# Side-chain requirements of a minibinder against Endonuclease III

The surface of Endonuclease III covered by this 66-residue minibinder spans several helices and loops. It is rich in arginine and lysine, with exposed backbone groups and nonpolar patches formed by proline, isoleucine and phenylalanine.

Target sequence: MAKAAISNRQTRAILKRFDKLYPGAHYYLNFSNPLELLVAVVLSAQTRDQAVNAATPKLFARFKTAQDYARSTPEEIQRYIAGINFSNTKSKNIHKACAIIAQKHNGRVPQTMEALIELPGIGRKSANAVLINAFNKVIGVVVDTHVIRLANRLGFSKNTDPKKIEQDLMNILPKNYWVKITYFMKEHGRAVCRAPKALCGQCRLADLCPKVGVTSSRR

Starting binder: MIEDEFKEYRDKYEGKPEEFEKIFKAMEKKGYNLEDSDDFEFFMQLFYSAIYNGNEDYLKELKEMQ

Here is the predicted structure of the unmutated complex.
Amino acid sequence: MAKAAISNRQTRAILKRFDKLYPGAHYYLNFSNPLELLVAVVLSAQTRDQAVNAATPKLFARFKTAQDYARSTPEEIQRYIAGINFSNTKSKNIHKACAIIAQKHNGRVPQTMEALIELPGIGRKSANAVLINAFNKVIGVVVDTHVIRLANRLGFSKNTDPKKIEQDLMNILPKNYWVKITYFMKEHGRAVCRAPKALCGQCRLADLCPKVGVTSSRR
Amino acid sequence: MIEDEFKEYRDKYEGKPEEFEKIFKAMEKKGYNLEDSDDFEFFMQLFYSAIYNGNEDYLKELKEMQ
């Protein structure tokens, strides 16, 4: 395993700074039960949380159970999510996933990583999000593109593979930060530590950050 | 400078330059401005999906929408 570019002391300092900067950081998708969350997570792939949250009220009013989705068609489901990126693929995945849930899981969203990743449209990132937010099961770190970028820049990981980055984060972060770190990095990554170029001149972590791989930045 | 910036990203990710360029060009054809941070983030999400998840369904849909 590659050695982190940042010390344990610097890591803890960054985490405390994140706590101060983003005290309201939280999960952004609206849901009332595990099935709603699973569907929202599928919709959220390559799509802004605001667009998902705008679509789900009508979708969740029409479809209450996995069987409701399974008895419908991808085409009907798609009509409720027409403004969502990749709605054709997502409607097919939701339909198939809910058929599996209804047939093989007694209509209940599975609560294990292994069962969740077998569902169409559900990878490790999505499965972790469901486990954490619907079931309070923290077995890993959600690694999205913001986490990949910031984990590299902050020196928490030298890897590019999300699975290896997840392991690096689990090795260096206290477990009580495994959930919060993803919210912190999403907030900071959207506002300041952007792709392709970071706004290091505006960054309130700049004094603590090793800026790994940051060859140019904007003020 | 913009080309140098994209080159750095391409070179960082495990020798998949063909997939990087394929997706980059597909998004430009659809009208995305990859100098914009939000559009670039969307591009990176598609790229990661293609190279680490093996999921080409979103790329197929993207191309068909053009």

All structures and changes in binding described here are computational predictions, not laboratory measurements. Each trial makes replacements in the baseline, the best binder so far, and is compared with it.

1. E8L with Y48A leaves predicted binding about unchanged. Position 8 gives up its hydrogen bond to target T215, and alanine loses most of the tyrosine's packing against target T145 and I148. Neither original side chain seems essential, although new contacts elsewhere may compensate. The starting design remains the baseline.

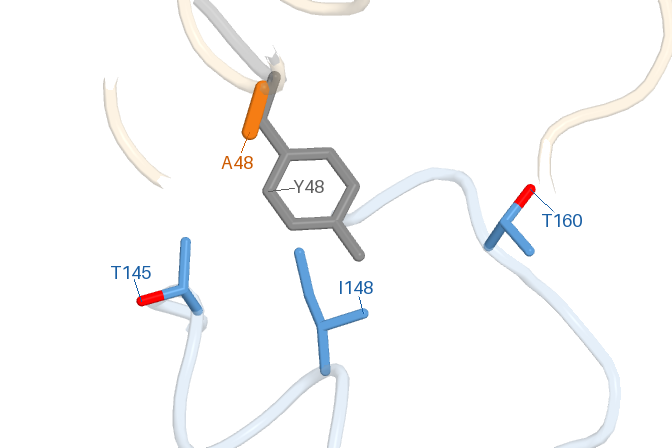
Y48A near target T145, I148 and T160, with the old side chain gray, the new one orange and target residues blue. Dashes in these pictures mark polar contacts in a single prediction; some don't hold up in repeat predictions, and the text doesn't count them.

2. E41R with L46F underperforms badly in silico. Binder E41 had hydrogen-bonded to target T145 and formed a salt bridge with R149, while L46 lay against target Q46 and F86. The variant cannot be placed reliably. Repulsion between arginines is a plausible cause, though the larger phenylalanine may contribute.

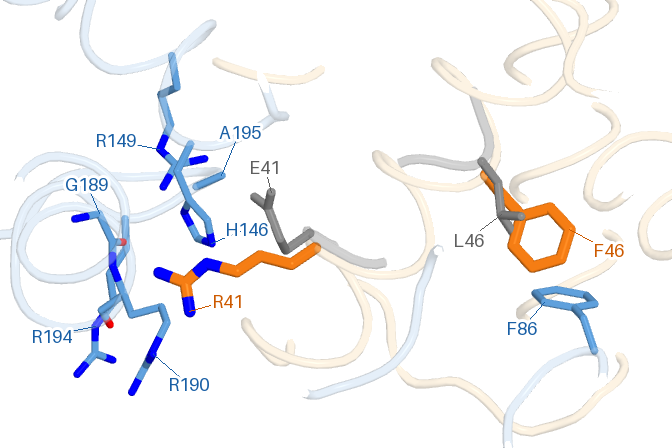
E41R and L46F laid onto the earlier pose, near target F86, H146 and R149.

3. Y9F with K12M has a large positive predicted effect, and both replacements enter the baseline. Without its hydroxyl, position 9 trades hydrogen bonds to target R153 and the P196 backbone for packing against R149 and A195, still touching P196. Methionine keeps the contact with target T160 and adds N152. Binder E5 and E8 gain salt bridges to target K197 and R153, respectively. Nonpolar packing and one less positive charge probably suit this basic surface, but neither replacement can be credited alone.

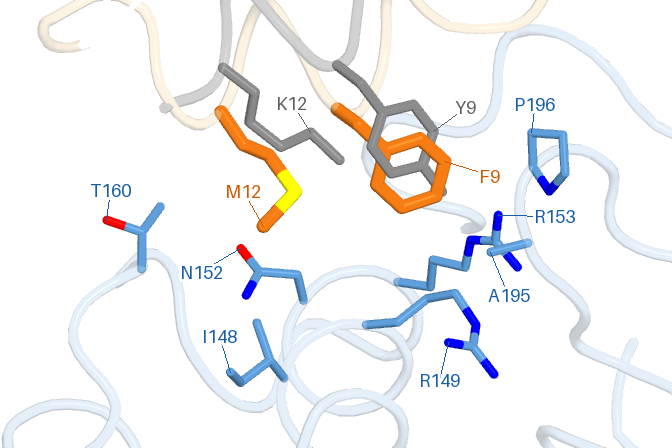
Y9F and K12M among target R149, N152, R153, T160 and P196.

4. The predicted effect of M12H with Y58L is strongly negative. Histidine keeps methionine's partners and adds a hydrogen bond to target N152. In helix 4, however, tyrosine had spanned target Q46, F86, T89 and K90, whereas leucine reaches only F86. Lost aromatic coverage may explain part of the decline.

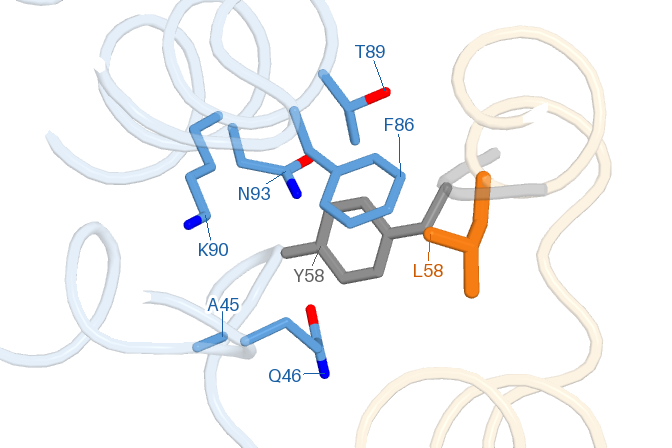
Y58L beside target Q46, F86, T89 and K90.

5. Y58H with E61S underperforms the baseline in silico. Histidine makes no lasting contact. Serine still touches target F86 but loses glutamate's hydrogen bonds to the backbone of S87, N88 and T89 and to the T89 side chain. The contacts do not explain why this costs less than trial 4.

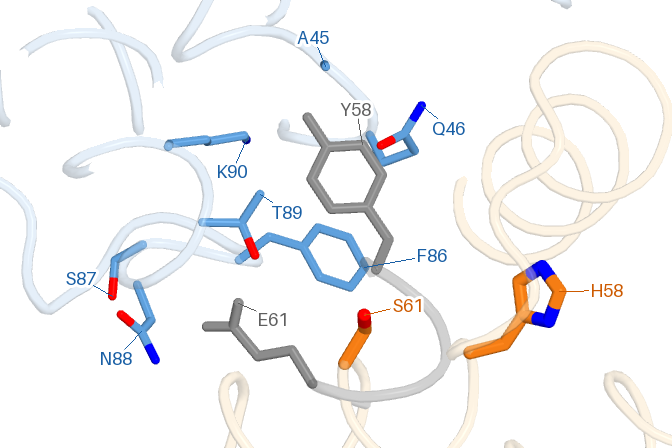
Y58H and E61S facing target Q46 and F86 through K90.

6. Combining S37Y and E61N has a large negative predicted effect. Tyrosine rests against target R190 and R194 but lacks serine's hydrogen bond to the A195 backbone. Asparagine, shorter than glutamate and neutral, loses the bonds to target S87 through T89, and binder Y58 slips from target F86 and T89. Either lost backbone attachment could matter.

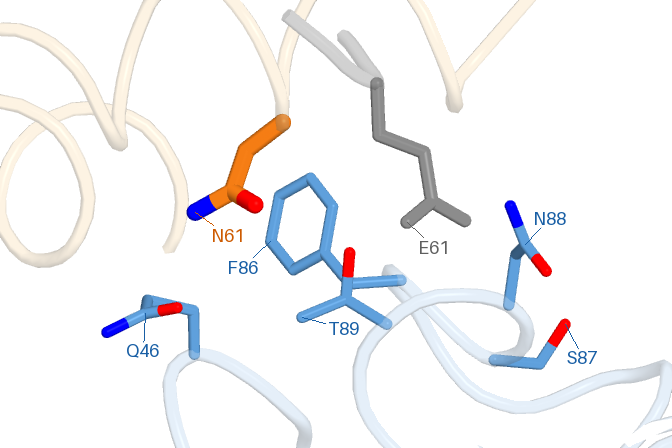
E61N next to target F86, S87, N88 and T89.

7. F40I with E41D underperforms by a wide margin in silico. Isoleucine preserves packing against target A195 and P196, but aspartate only grazes T145, H146 and R190 and makes no bridge to R149. Binder S37 also loses its bond to the target backbone. Charge alone appears insufficient at position 41 without glutamate's reach, although the missing ring may also count.

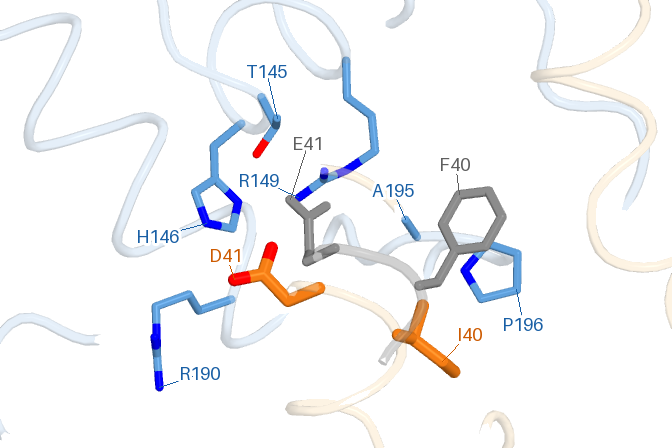
F40I and E41D with target T145, H146, R149, A195 and P196.

8. For S37E with Y58F, the predicted effect is strongly negative. Glutamate gains a salt bridge to target R194 but forfeits the A195 backbone bond, while phenylalanine retains all of tyrosine's packing partners. This points toward position 37, without excluding a role for the tyrosine hydroxyl.

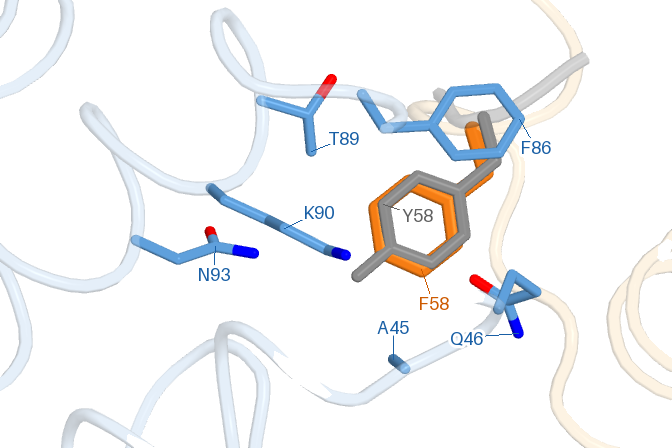
Y58F against target Q46, F86, T89 and K90.

9. L46F with E61G greatly underperforms in silico, and no dependable binding geometry emerges. Glycine has no side chain to bond with target S87 through T89 and may loosen helix 4. Phenylalanine, also present in trial 2, may crowd target F86 where leucine fitted.

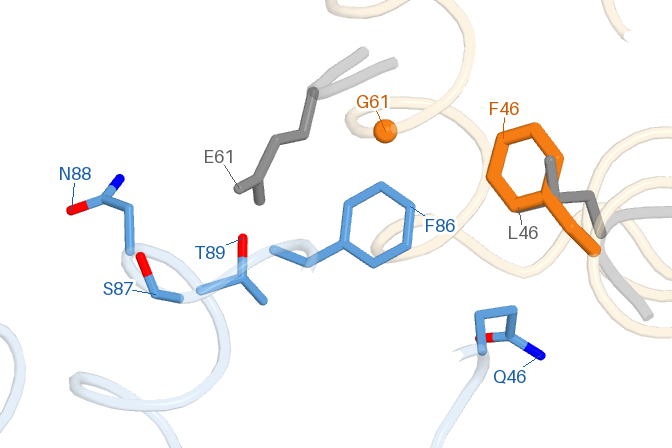
L46F and E61G near target Q46 and F86 through T89.

10. M12W with D36I has a sharply negative predicted effect. Methionine had fitted against target N152 and T160, whereas binder loop residue D36 only brushed target P196. Tryptophan may be too bulky, or isoleucine may disturb the loop, but the variant's placement is too uncertain to decide.

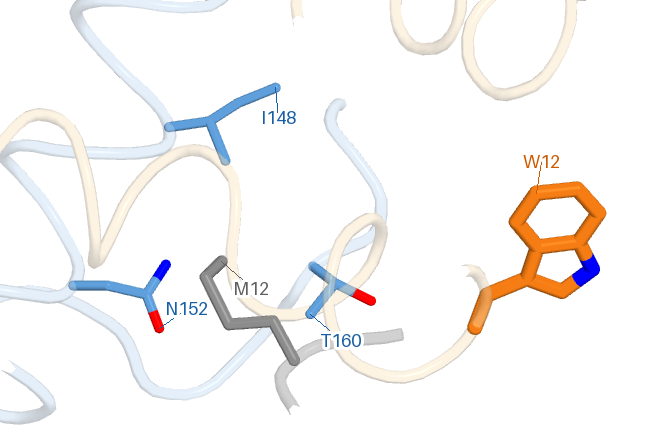
M12W laid onto the earlier pose, beside target I148, N152 and T160.

11. In silico, E5V with E61M underperforms heavily. Valine touches target P196 and K197 but cannot form the salt bridge to K197. Methionine retains only target F86, and binder Y58 again loses packing. A long side chain without hydrogen bonds seems a poor substitute at position 61.

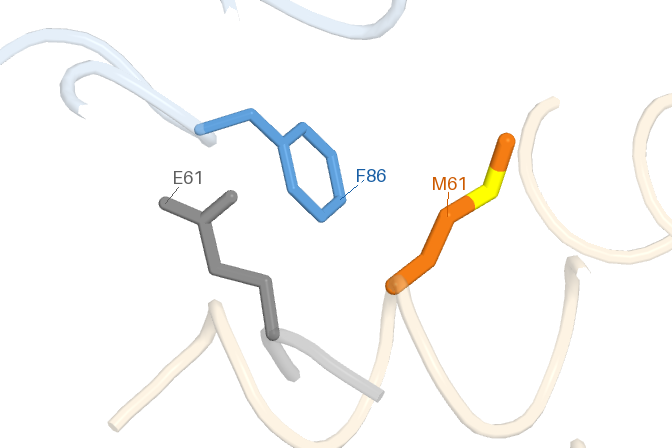
E61M beside target F86, with the old binder laid onto the new pose.

12. S37F with E41K produces a large negative predicted effect, leaving no trustworthy model of the complex. The replacements remove the hydroxyl that bonded to target A195 and the carboxylate that paired with target R149. Both crowding and charge repulsion are plausible.

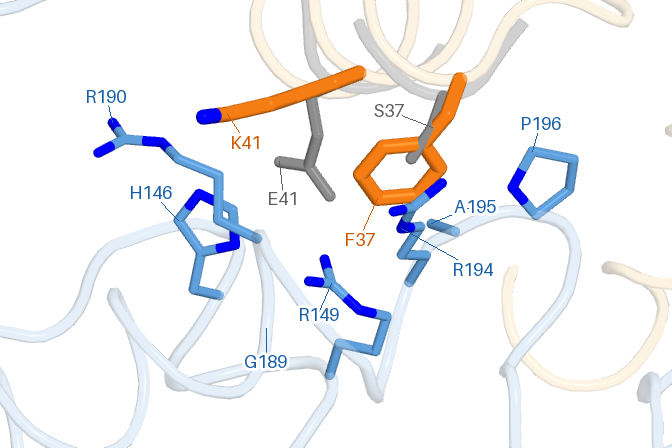
S37F and E41K laid onto the earlier pose, near target H146, R149, R194 and A195.

13. K25E with Y48I outperforms the baseline in silico, and both are carried forward. Isoleucine touches target I148 as tyrosine did, and binder M44 gains contact with target T145. Position 25, in helix 2, has no persistent target contact before or after. A closer fit of helix 3 or a more negative overall charge could be responsible.

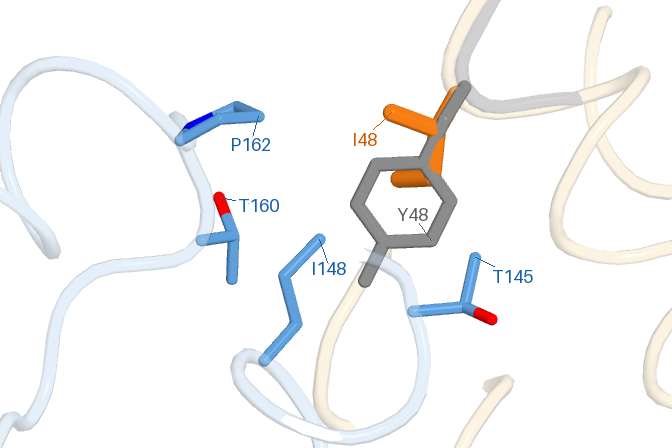
Y48I among target T145, I148, T160 and P162.

14. S37I with E41Y severely underperforms the new baseline in silico. Bulkier, uncharged side chains replace those that bonded to target A195, T145 and R149. The resulting pose is unreliable, so the loss of these polar anchors is only a likely explanation.

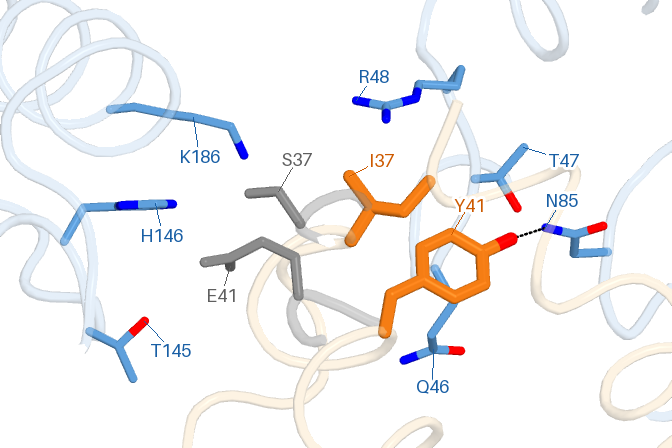
S37I and E41Y shown with target Q46, R48, T145 and H146.

15. The predicted effect of E14A with M44E is neutral, so the baseline stands. Position 14 has no stable target contact in either form. Binder E44 stays against target T145 and takes over the bridge to R149, while E41 turns from those partners to bond with target H146 and R190. The interactions appear redistributed without net gain.

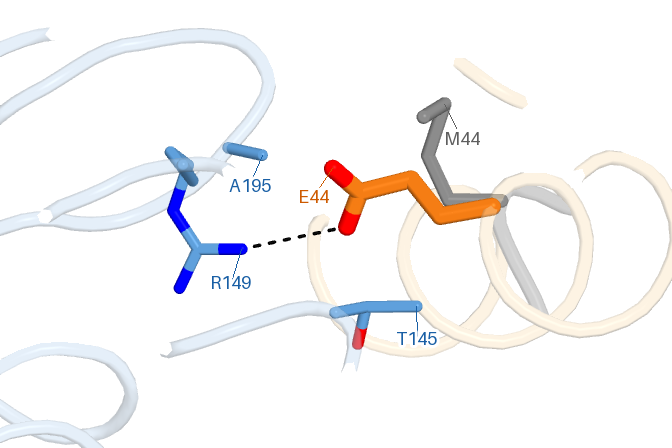
M44E near target T145, R149 and A195.

16. E5G with D38Y performs on a par with the baseline in silico and is not retained. Salt bridges to target K197 and R48 disappear, although tyrosine packs against R48. These charge pairs seem dispensable, which suggests that E61M drove the decline in trial 11.

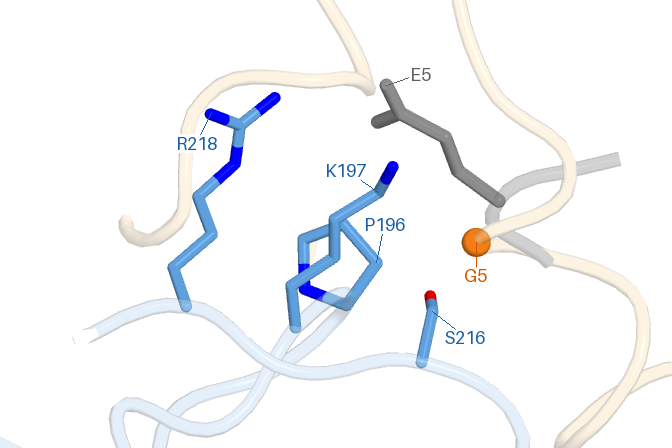
E5G beside target P196 and K197.

The best design overall comes from trial 13. It carries Y9F, K12M, K25E and Y48I, has a confidently modelled interface, and far outperforms the starting binder in silico.

Final binder: MIEDEFKEFRDMYEGKPEEFEKIFEAMEKKGYNLEDSDDFEFFMQLFISAIYNGNEDYLKELKEMQ

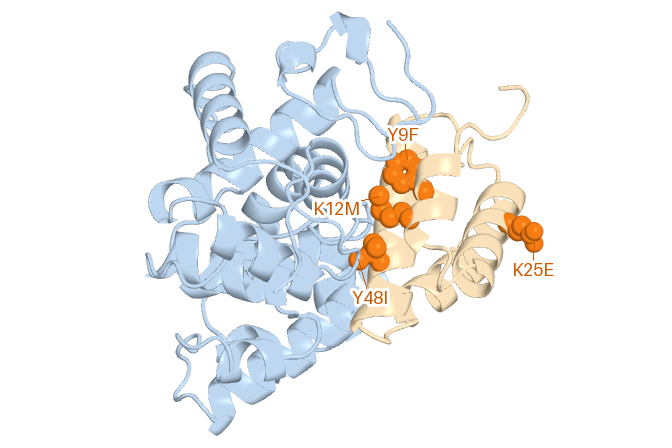
The whole final complex, with the target pale blue, the binder pale orange and side chains that differ from the start as orange spheres.

Against this target, the predictions favor polar anchors surrounded by nonpolar packing, although paired replacements make each assignment an inference. The anchors are a small serine at binder position 37 for the target A195 backbone, glutamate at 41 for the region around target H146 and R149, and glutamate at 61 for target S87 through T89. The favored packing comes from phenylalanine at 9 against target A195 and P196, methionine at 12 against target N152 and T160, isoleucine at 48 against target I148, and leucine at 46 with tyrosine at 58 around target F86. Binder positions 5, 14, 38 and 44 appear more tolerant. The predictions argue against enlarging positions 37 and 46, placing aromatic rings at 12, shrinking 58, or giving up either anchoring glutamate.